# Shaping an antibody interface around the serine of an acyl carrier protein

The most distinctive residue of this site is the serine in an Asp-Ser-Leu motif, where acyl carrier proteins hold their phosphopantetheine arm. Our target is the acyl carrier protein of Cohnella cholangitidis, and the binder is an antibody Fv.

Target sequence: MQMDSIELKISEIVREMLKVHGNVNLTADQNLFDIGLDSLNAIQLIVRLEEEFDIIIDDDELIFDNFDSIEKIMEIMKNKQAV

Starting design: VH: QVQLVQSGAEVKKPGASVKVSCKASGYTFTDFIIHWVRQAPGQRLEWMGWIDPDLGKTKYSQKFQGRVTITRDTSASTAYMELSSLRSEDTAVYYCAGLTYDPDTDSYNYYWGQGTLVTVSS VL: DIQMTQSPSTLSASVGDRVTITCRASQSVKRFLAWYQQKPGKAPKLLIYDGSNLQSGVPSRFSGSGSGTEFTLTISSLQPDDFATYYCQQDSFGLLTFGQGTKVEIK

Predicted starting complex, target first:
């Protein structure tokens, strides 16, 4: 799966979960906790990412600093895809 | 109002299994994660796992992996936790808990079941 | 796993006292720390979520502060109903970790 396609999928998931309107630019470095990622939707993000990418995110990767932004989430996906 | 009502106390022998139920009401069951947490006498609360009731997807604490199974019945708005190969150390109060959103107050709440005492004795 | 350490483990106080309980996380949990009150034989009751947000129906004498790795629960003027055990809890993507508890006893 190409990196541009991975970013688009993550962005779509994030937009849907955080209810970001379609006209709002969501940059890859935007801090997600500043725009509505919280304790409730954080688990749903993990569930959606694991399902969409057919992966398992390890417990030691489930730390807040790894999910600050789409960029950070892409680093996890890259490592899981065994590029 | 949001309620999580658990099944009654159980007494088990070592080696047996126990299945505790948690019936939800006052909200849409499939909207929120259900956690299972236990507390042995005089000990801290200890997380066991969670279930996404919509997808049936689970995650378990490494301590309980292989002994705990969390399931749900969406038609009954009920989650279940089954713990197998019981030992005396498993004597504890077992809780279900859910994080919910109240749109009237724009706030989140953790709601806890009343707890289920499981006693494991020979 | 993120470890949560509370201090003190036990605290003796009188009605009217200001009570301060601290919670330290082994790594940053951002603002996502909750405080619970628990009385014997009862389920935990949420007091504070996201570090400082007072739960609906909780008296305003309870307050929370901190972020990252250091958090404080304060009871500004202790009442008879406040003698209980208090726990901090972090929620890292559903991986919940609890402090060992702080028992607040009558002096």
């Amino acid at each position: 799966m190409q990196m541009d396609s991975i970013e688009l999928k993550i962005s779509e998931i994030v937009r849907e979960m955080l209810k970001v309107h379609g006209n709002v630019n969501l940059t890859a470095d935007q801090n997600l906790f500043d725009i509505g990622l919280d304790s409730l939707n954080a688990i749903q993000l993990i569930v959606r990412l694991e399902e969409e990418f057919d992966i398992i995110i390890d417990d030691d990767e489930l730390i807040f600093d790894n999910f600050d932004s789409i960029e950070k989430i892409m680093e996890i996906m890259k490592n899981k895809q065994a590029v | 109002q949001v309620q999580l009502v658990q099944s009654g106390a159980e007494v088990k022998k070592p080696g047996a299994s126990v299945k505790v139920s948690c019936k939800a009401s006052g909200y849409t069951f499939t909207d929120f994660i259900i956690h299972w947490v236990r507390q042995a006498p005089g000990q801290r609360l200890e997380w066991m796992g969670w279930i996404d009731p919509d997808l049936g997807k689970t995650k378990y604490s490494q301590k309980f992996q292989g002994r705990v199974t969390i399931t749900r019945d969406t038609s009954a708005s009920t989650a279940y936790m089954e713990l197998s190969s019981l030992r005396s150390e498993d004597t504890a109060v077992y809780y279900c808990a859910g994080l919910t959103y109240d749109p009237d107050t724009d706030s989140y709440n953790y709601y806890w079941g009343q707890g289920t005492l499981v006693t494991v004795s020979s | 796993d993120i470890q949560m350490t509370q201090s003190p483990s036990t605290l003796s106080a009188s009605v009217g006292d200001r009570v301060t309980i601290t919670c330290r996380a082994s790594q940053s949990v951002k603002r996502f720390l909750a405080w619970y009150q628990q009385k014997p034989g009862k389920a935990p009751k949420l007091l504070i979520y996201d570090g400082s947000n007072l739960q609906s129906g909780v008296p305003s004498r309870f307050s929370g502060s901190g972020s990252g790795t250091e958090f404080t629960l304060t009871i500004s003027s202790l009442q008879p109903d406040d003698f209980a055990t208090y726990y901090c809890q972090q929620d890292s993507f559903g991986l919940l970790t609890f402090g060992q508890g702080t028992k607040v006893e009558i002096k």

All structures and binding effects here are computed estimates, presumably reasonable but never measured.

Binder residues are labelled HC for the heavy chain or LC for the light chain, and residues with neither label belong to the target. Numbering runs sequentially along each chain and follows no antibody scheme. Each variant makes one swap in the running best, which at first is the starting design.

## The light chain around target Leu62 and Phe64

We begin with LC F32L in CDR-L1, where the original phenylalanine lies against target Phe33, Asp38 and Phe64. Versus the running best, the variant is predicted to bind about equally well, and it is not kept. Leucine reaches the same residues, while LC Asp50 gains a hydrogen bond to Ser39. An aliphatic side chain can apparently stand in for the ring here.

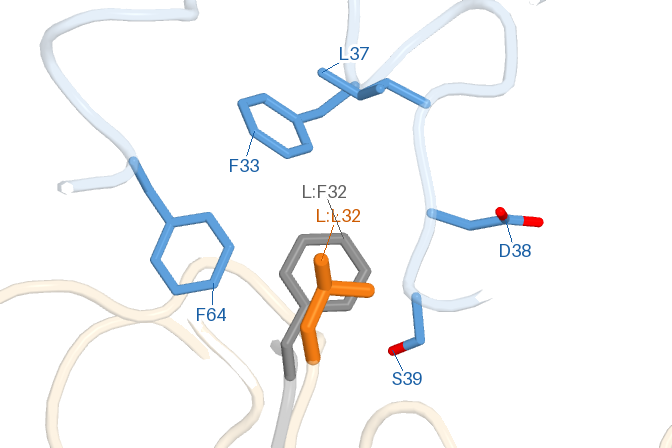
LC F32L near target Phe33, Asp38 and Phe64, with the old side chain in gray, the new one in orange and target residues in blue. Throughout, dashed lines are the polar contacts of just the one model drawn; the text goes by what most predictions agree on, which may be fewer bonds.

LC L95M changes a CDR-L3 leucine that rests on target Asp59 and Leu62. In summary, the prediction is a neutral change, so leucine stays. Methionine keeps those partners, although contacts around Asp38, Ser39 and Leu40 shift elsewhere. Being nonpolar and similar in volume, it probably covers Leu62 much as leucine does.

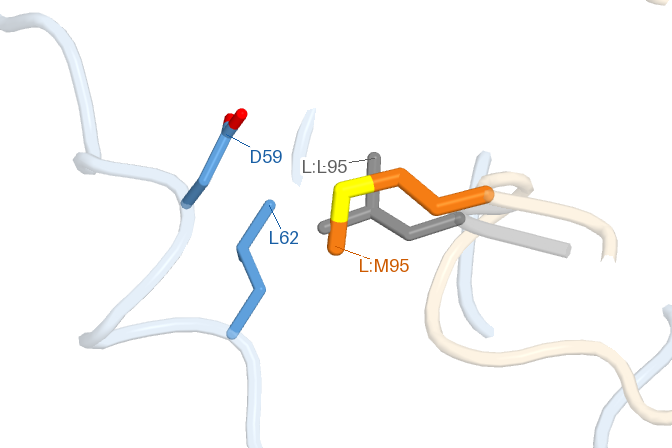
LC L95M beside target Asp59 and Leu62.

LC F93E replaces a CDR-L3 ring seated among target Ala42, Ile46, Leu62, Ile63, Phe64 and Phe67. Relative to the running best, it greatly weakens the predicted association and is discarded. The variant cannot be placed reliably on the target, so there are no new contacts to read. The likely difficulty is that a carboxylate entering this hydrophobic pocket must shed its water with no positive partner to compensate.

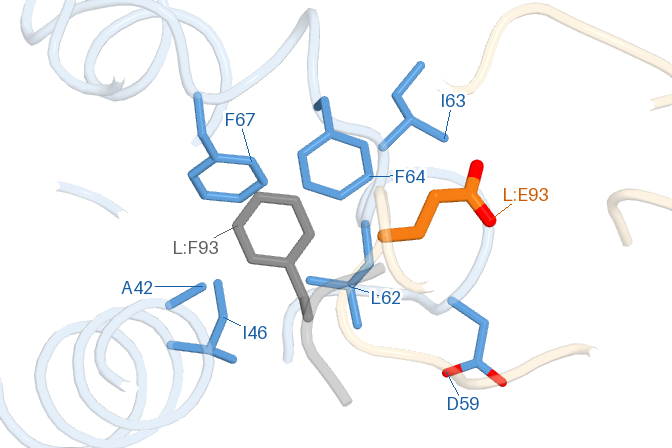
LC F93E laid onto the earlier design's pose, among target Ala42, Ile46, Leu62, Ile63, Phe64 and Phe67.

## The helix bearing target Leu40 and Val47, and nearby Leu62

HC K57S shortens a CDR-H2 lysine that lies along target Val47 and Glu50 and forms salt bridges with Glu50 and Glu51. The variant is expected to bind about as well as the running best, which remains unchanged. Serine only grazes Val47, and its side chain cannot replace the salt bridges. Exposed ion pairs compete with water, which may explain why these seem to add so little.

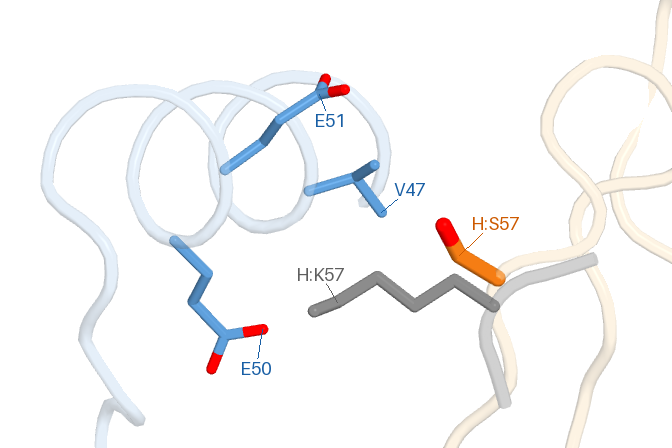
HC K57S with target Val47, Glu50 and Glu51.

In CDR-H1, HC F32I replaces a phenylalanine that touches target Leu40. The computed verdict is an improvement, and this variant becomes the running best. Isoleucine makes no lasting contact with the target, so the contacts do not explain the gain. An effect on the shape of the loop is possible, but that is conjecture.

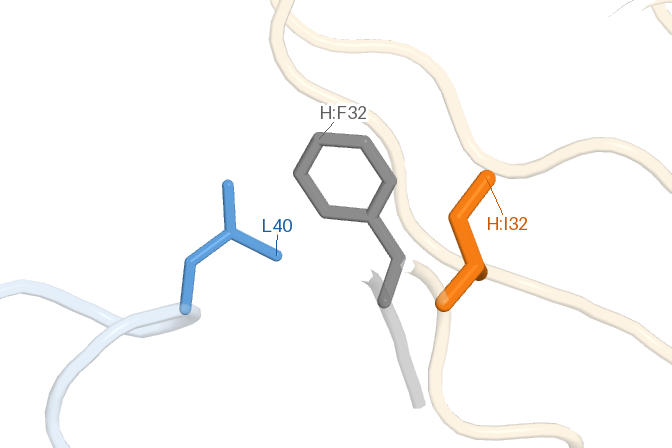
HC F32I and target Leu40.

LC L95S puts a small polar residue in place of the leucine that covers target Asp59 and Leu62. The modelled association is far weaker than that of the running best, and the swap is dropped. Serine has no steady hold on the target. Elsewhere, HC Leu99 loses Ser39 and LC Val29 loses Phe64, while LC Phe32 picks up Ser39. Since methionine is tolerated and serine is not, this position seems to need nonpolar bulk that can reach Leu62.

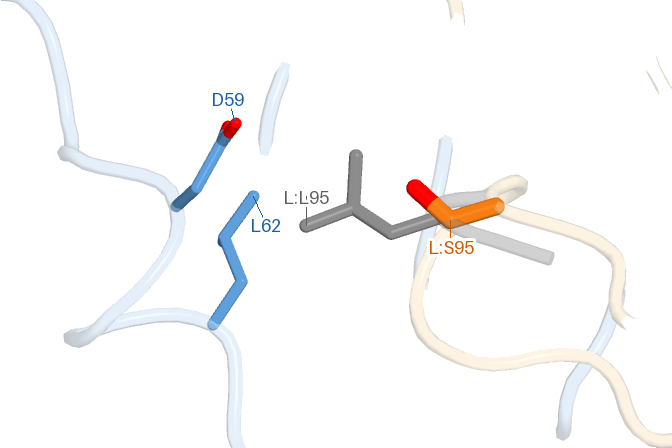
LC L95S with target Asp59 and Leu62.

HC L99F enlarges a CDR-H3 leucine that sits against target Ser39 and Leu40. Versus the running best, it is predicted to bind better, and it is carried forward with HC F32I. Phenylalanine keeps the same partners, while LC Phe32 gains contact with Ser39 and LC Val29 leaves Phe64. The broad ring plausibly covers the start of this helix more fully than leucine does.

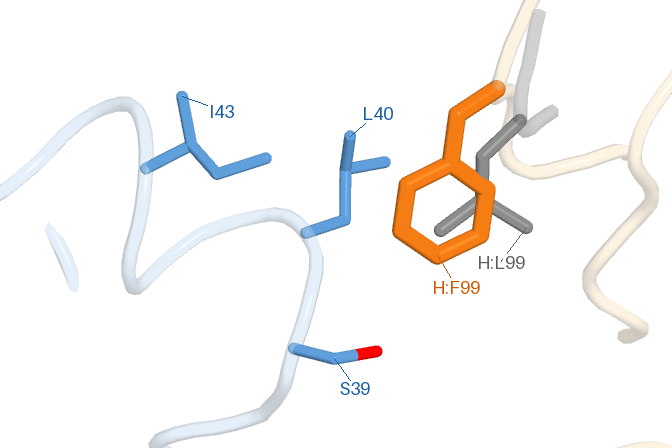
HC L99F beside target Ser39, Leu40 and Ile43.

## CDR-L1 and the acidic rim

LC K30Y replaces a lysine that leans on target Phe33 and Phe64 and pairs its charge with Asp65 and Asp68. In the prediction this amounts to a neutral change, and it is not adopted. Tyrosine keeps the aromatic neighbours and hydrogen bonds to the same aspartates. HC Lys59 gains a hydrogen bond to the Ile57 backbone as LC Ser92 loses its bond to the Leu62 backbone. These exchanges may roughly cancel.

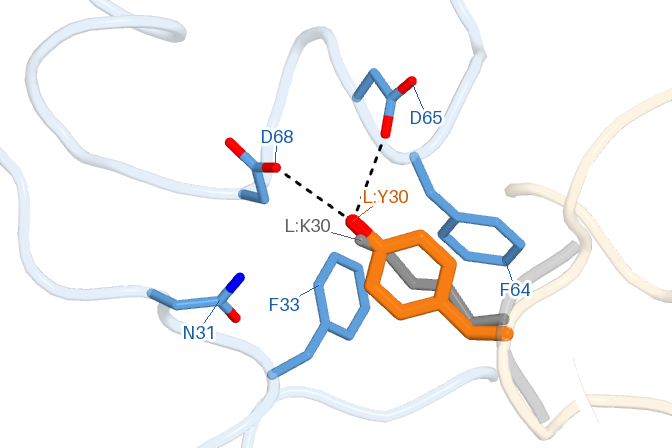
LC K30Y with target Phe33, Phe64, Asp65 and Asp68.

LC K30N puts a short amide in place of that same lysine, with its reach to target Phe33, Phe64, Asp65 and Asp68. Relative to the running best, the computed association hardly changes, and lysine stays. Asparagine touches only Phe64. LC Ser92 again loses its backbone hydrogen bond, and HC Ile33 gains Leu40. Lysine, tyrosine and asparagine fare alike, which suggests that charge pairing on this rim matters little.

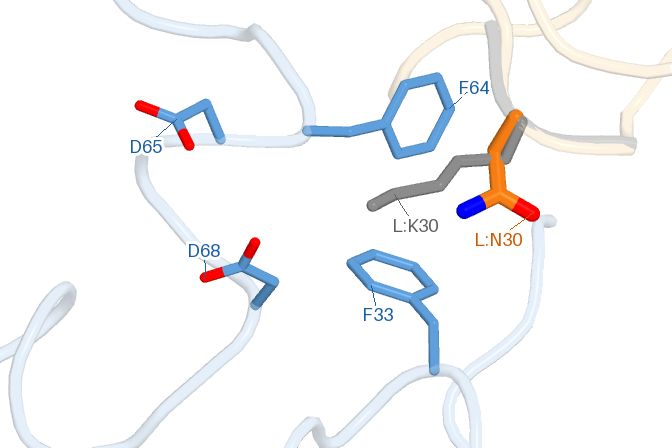
LC K30N with target Phe33, Phe64, Asp65 and Asp68.

## The hydrophobic pocket and its borders

LC F93V substitutes a small branched side chain for the ring among target Ala42, Ile46, Leu62, Ile63, Phe64 and Phe67. It is predicted to bind far worse than the running best and is set aside. Valine still touches all of those residues, and HC Asp52 gains Val47, so the list of partners does not explain the loss. Most likely valine meets the pocket walls while leaving much of the space unfilled.

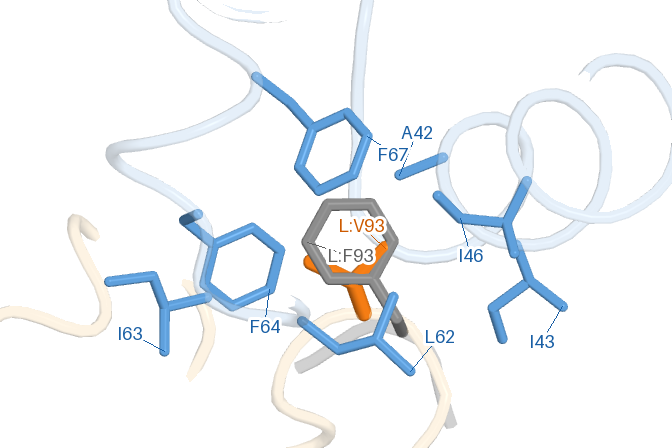
LC F93V among target Ala42, Ile46, Leu62, Ile63, Phe64 and Phe67.

Next door, LC S92T adds a methyl group to a serine that touches target Phe64 and hydrogen bonds to the Leu62 backbone. The predicted result is an improvement, and the swap joins the running best. Threonine keeps Phe64 but lacks the hydrogen bond. Across the interface, HC Asp52 and HC Leu55 now meet Val47, and HC Lys57 lies against Glu51. Salt bridges disappear between HC Lys57 and Glu50, and between LC Lys30 and Asp65 and Asp68. The branched side chain may steady CDR-L3 in a pose where closer packing outweighs the lost polar contacts.

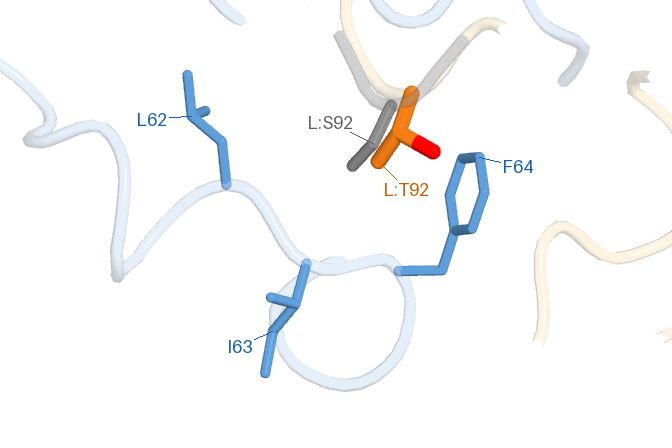
LC S92T beside target Leu62, Ile63 and Phe64.

HC I33Y changes a CDR-H1 isoleucine that now rests on target Leu40 and Ile43. Relative to the running best, it weakens the modelled association, so isoleucine is retained. Tyrosine keeps those contacts and extends to Gln44, and HC Lys57 regains its salt bridge with Glu50. However, HC Trp50 loses Ile46, and HC Leu55 loses Val47 and Glu51. The longer side chain may prop CDR-H2 away from the helix.

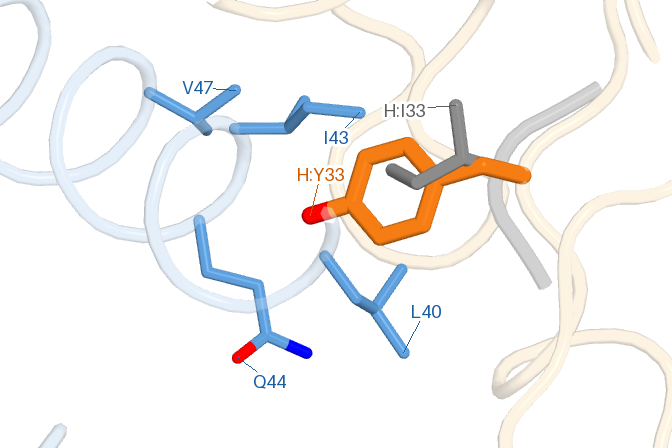
HC I33Y with target Leu40, Ile43, Gln44 and Val47.

LC F93M offers a flexible thioether in place of the ring enclosed by target Ala42, Ile46, Leu62, Ile63, Phe64 and Phe67. Overall the change is computed to be neutral, and phenylalanine stays. Methionine reaches the same residues, though HC Trp50 loses Ile46. Taken with glutamate and valine, this suggests that the pocket needs a large nonpolar side chain, which need not be aromatic.

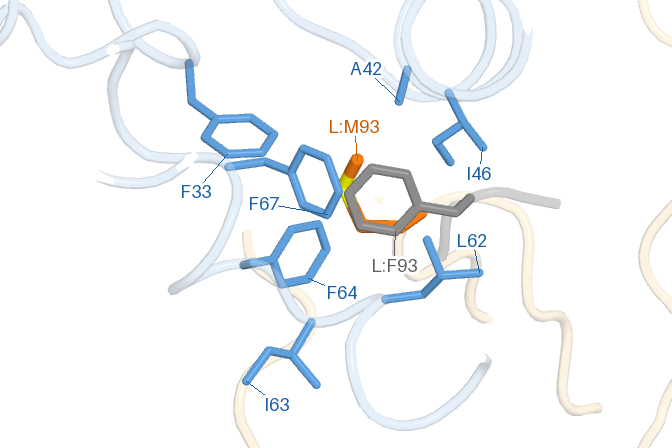
LC F93M among target Ala42, Ile46, Leu62, Ile63, Phe64 and Phe67.

## CDR-L3 and CDR-H2 across the helical face

LC D91N removes the charge from a CDR-L3 aspartate that touches target Ser39. Versus the running best, it is expected to bind worse, and it is not kept. Asparagine still meets Ser39, but the heavy chain contacts shift. HC Lys57 and HC Lys59 gain salt bridges to Glu50 and Asp59 respectively, while HC Trp50 loses Ile46, and HC Leu55 and HC Lys57 lose Val47. Ion pairs appear to be poor compensation for nonpolar packing on this helix.

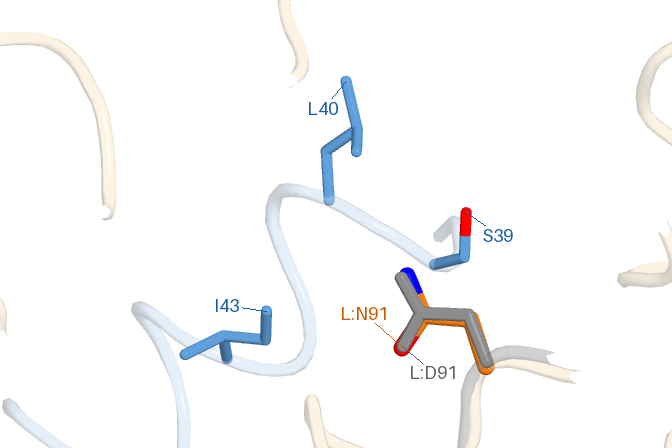
LC D91N near target Ser39, Leu40 and Ile43.

LC G94Y places a ring where a CDR-L3 glycine only just brushes target Ile43. The prediction is a large setback, and glycine remains. Tyrosine lies against Leu40 and Ile43, and salt bridges return at HC Lys59 and LC Lys30. Meanwhile HC Trp50 loses Ile46 and Val47, and HC Asp52 loses Val47. The ring may act as a wedge, or the loop may depend on a backbone shape that glycine adopts most easily.

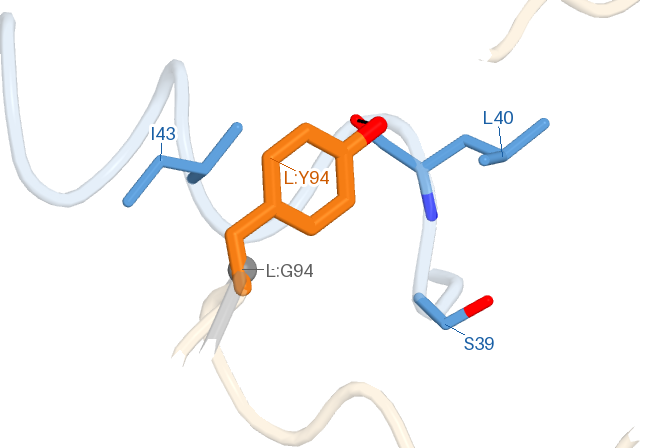
LC G94Y near target Ser39, Leu40 and Ile43.

HC D52I puts a nonpolar side chain in place of the CDR-H2 aspartate beside target Val47. It leaves the predicted association about level with the running best and is not taken up. Isoleucine meets Ile43 instead. HC Trp50 loses Ile46 and Val47, and HC Leu55 loses Val47, while HC Lys57, HC Lys59 and LC Lys30 gain salt bridges. The new hydrophobic contact perhaps helps offset those it displaces.

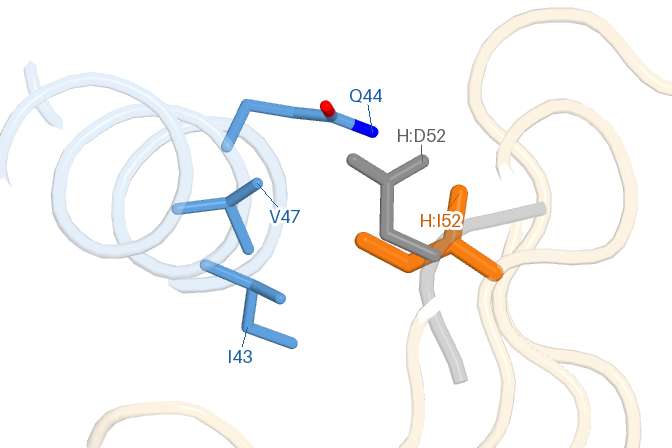
HC D52I with target Ile43, Gln44 and Val47.

LC T92D introduces a carboxylate where threonine rests on target Phe64. The variant is predicted to bind worse than the running best, so threonine stays. Aspartate makes only glancing contact with Leu62, Ile63 and Phe64. Unlike serine or threonine, it brings a negative charge to a nonpolar patch on an acidic protein, which is probably unfavorable.

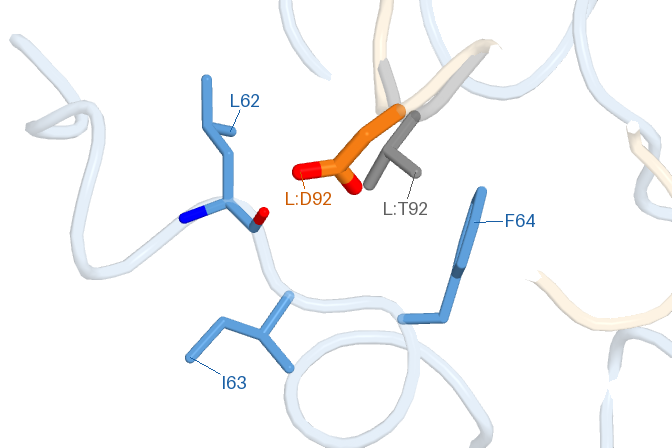
LC T92D beside target Leu62, Ile63 and Phe64.

## The interface as a whole

The overall best design carries HC F32I/L99F and LC S92T. It is predicted to bind far better than the starting design, and its interface is modelled with confidence.

Final design: VH: QVQLVQSGAEVKKPGASVKVSCKASGYTFTDIIIHWVRQAPGQRLEWMGWIDPDLGKTKYSQKFQGRVTITRDTSASTAYMELSSLRSEDTAVYYCAGFTYDPDTDSYNYYWGQGTLVTVSS VL: DIQMTQSPSTLSASVGDRVTITCRASQSVKRFLAWYQQKPGKAPKLLIYDGSNLQSGVPSRFSGSGSGTEFTLTISSLQPDDFATYYCQQDTFGLLTFGQGTKVEIK

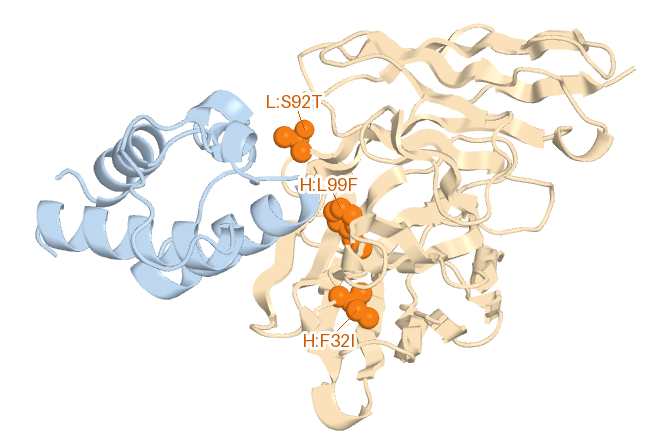
The whole final complex, with the target in pale blue, the binder in pale orange and the side chains that differ from the start as orange spheres.

Above all, the predictions favor a CDR-L3 that fits the target's hydrophobic pocket. They call for phenylalanine or methionine at LC 93 to fill it, and leucine or methionine at LC 95 to cover Leu62. Around these, they prefer threonine at LC 92 against Phe64, aspartate at LC 91 beside Ser39, and glycine at LC 94.

Along the helix from Ser39 to Val47, they favor phenylalanine at HC 99 and isoleucine at HC 33, along with isoleucine at HC 32, whose benefit seems indirect. HC Trp50 covers Ile43, Ile46 and Val47, and HC Tyr108 hydrogen bonds to Asp38, although no variant tests either position. HC 52, HC 57, LC 30 and LC 32 tolerate the swaps tried, and the salt bridges on the rim look dispensable.

The predictions argue against negative charge at LC 92 or LC 93, small side chains at LC 93 or LC 95, and the bulk of tyrosine at LC 94 or HC 33. On this target, acidic as it is, they favor well-fitted nonpolar packing over additional ion pairs.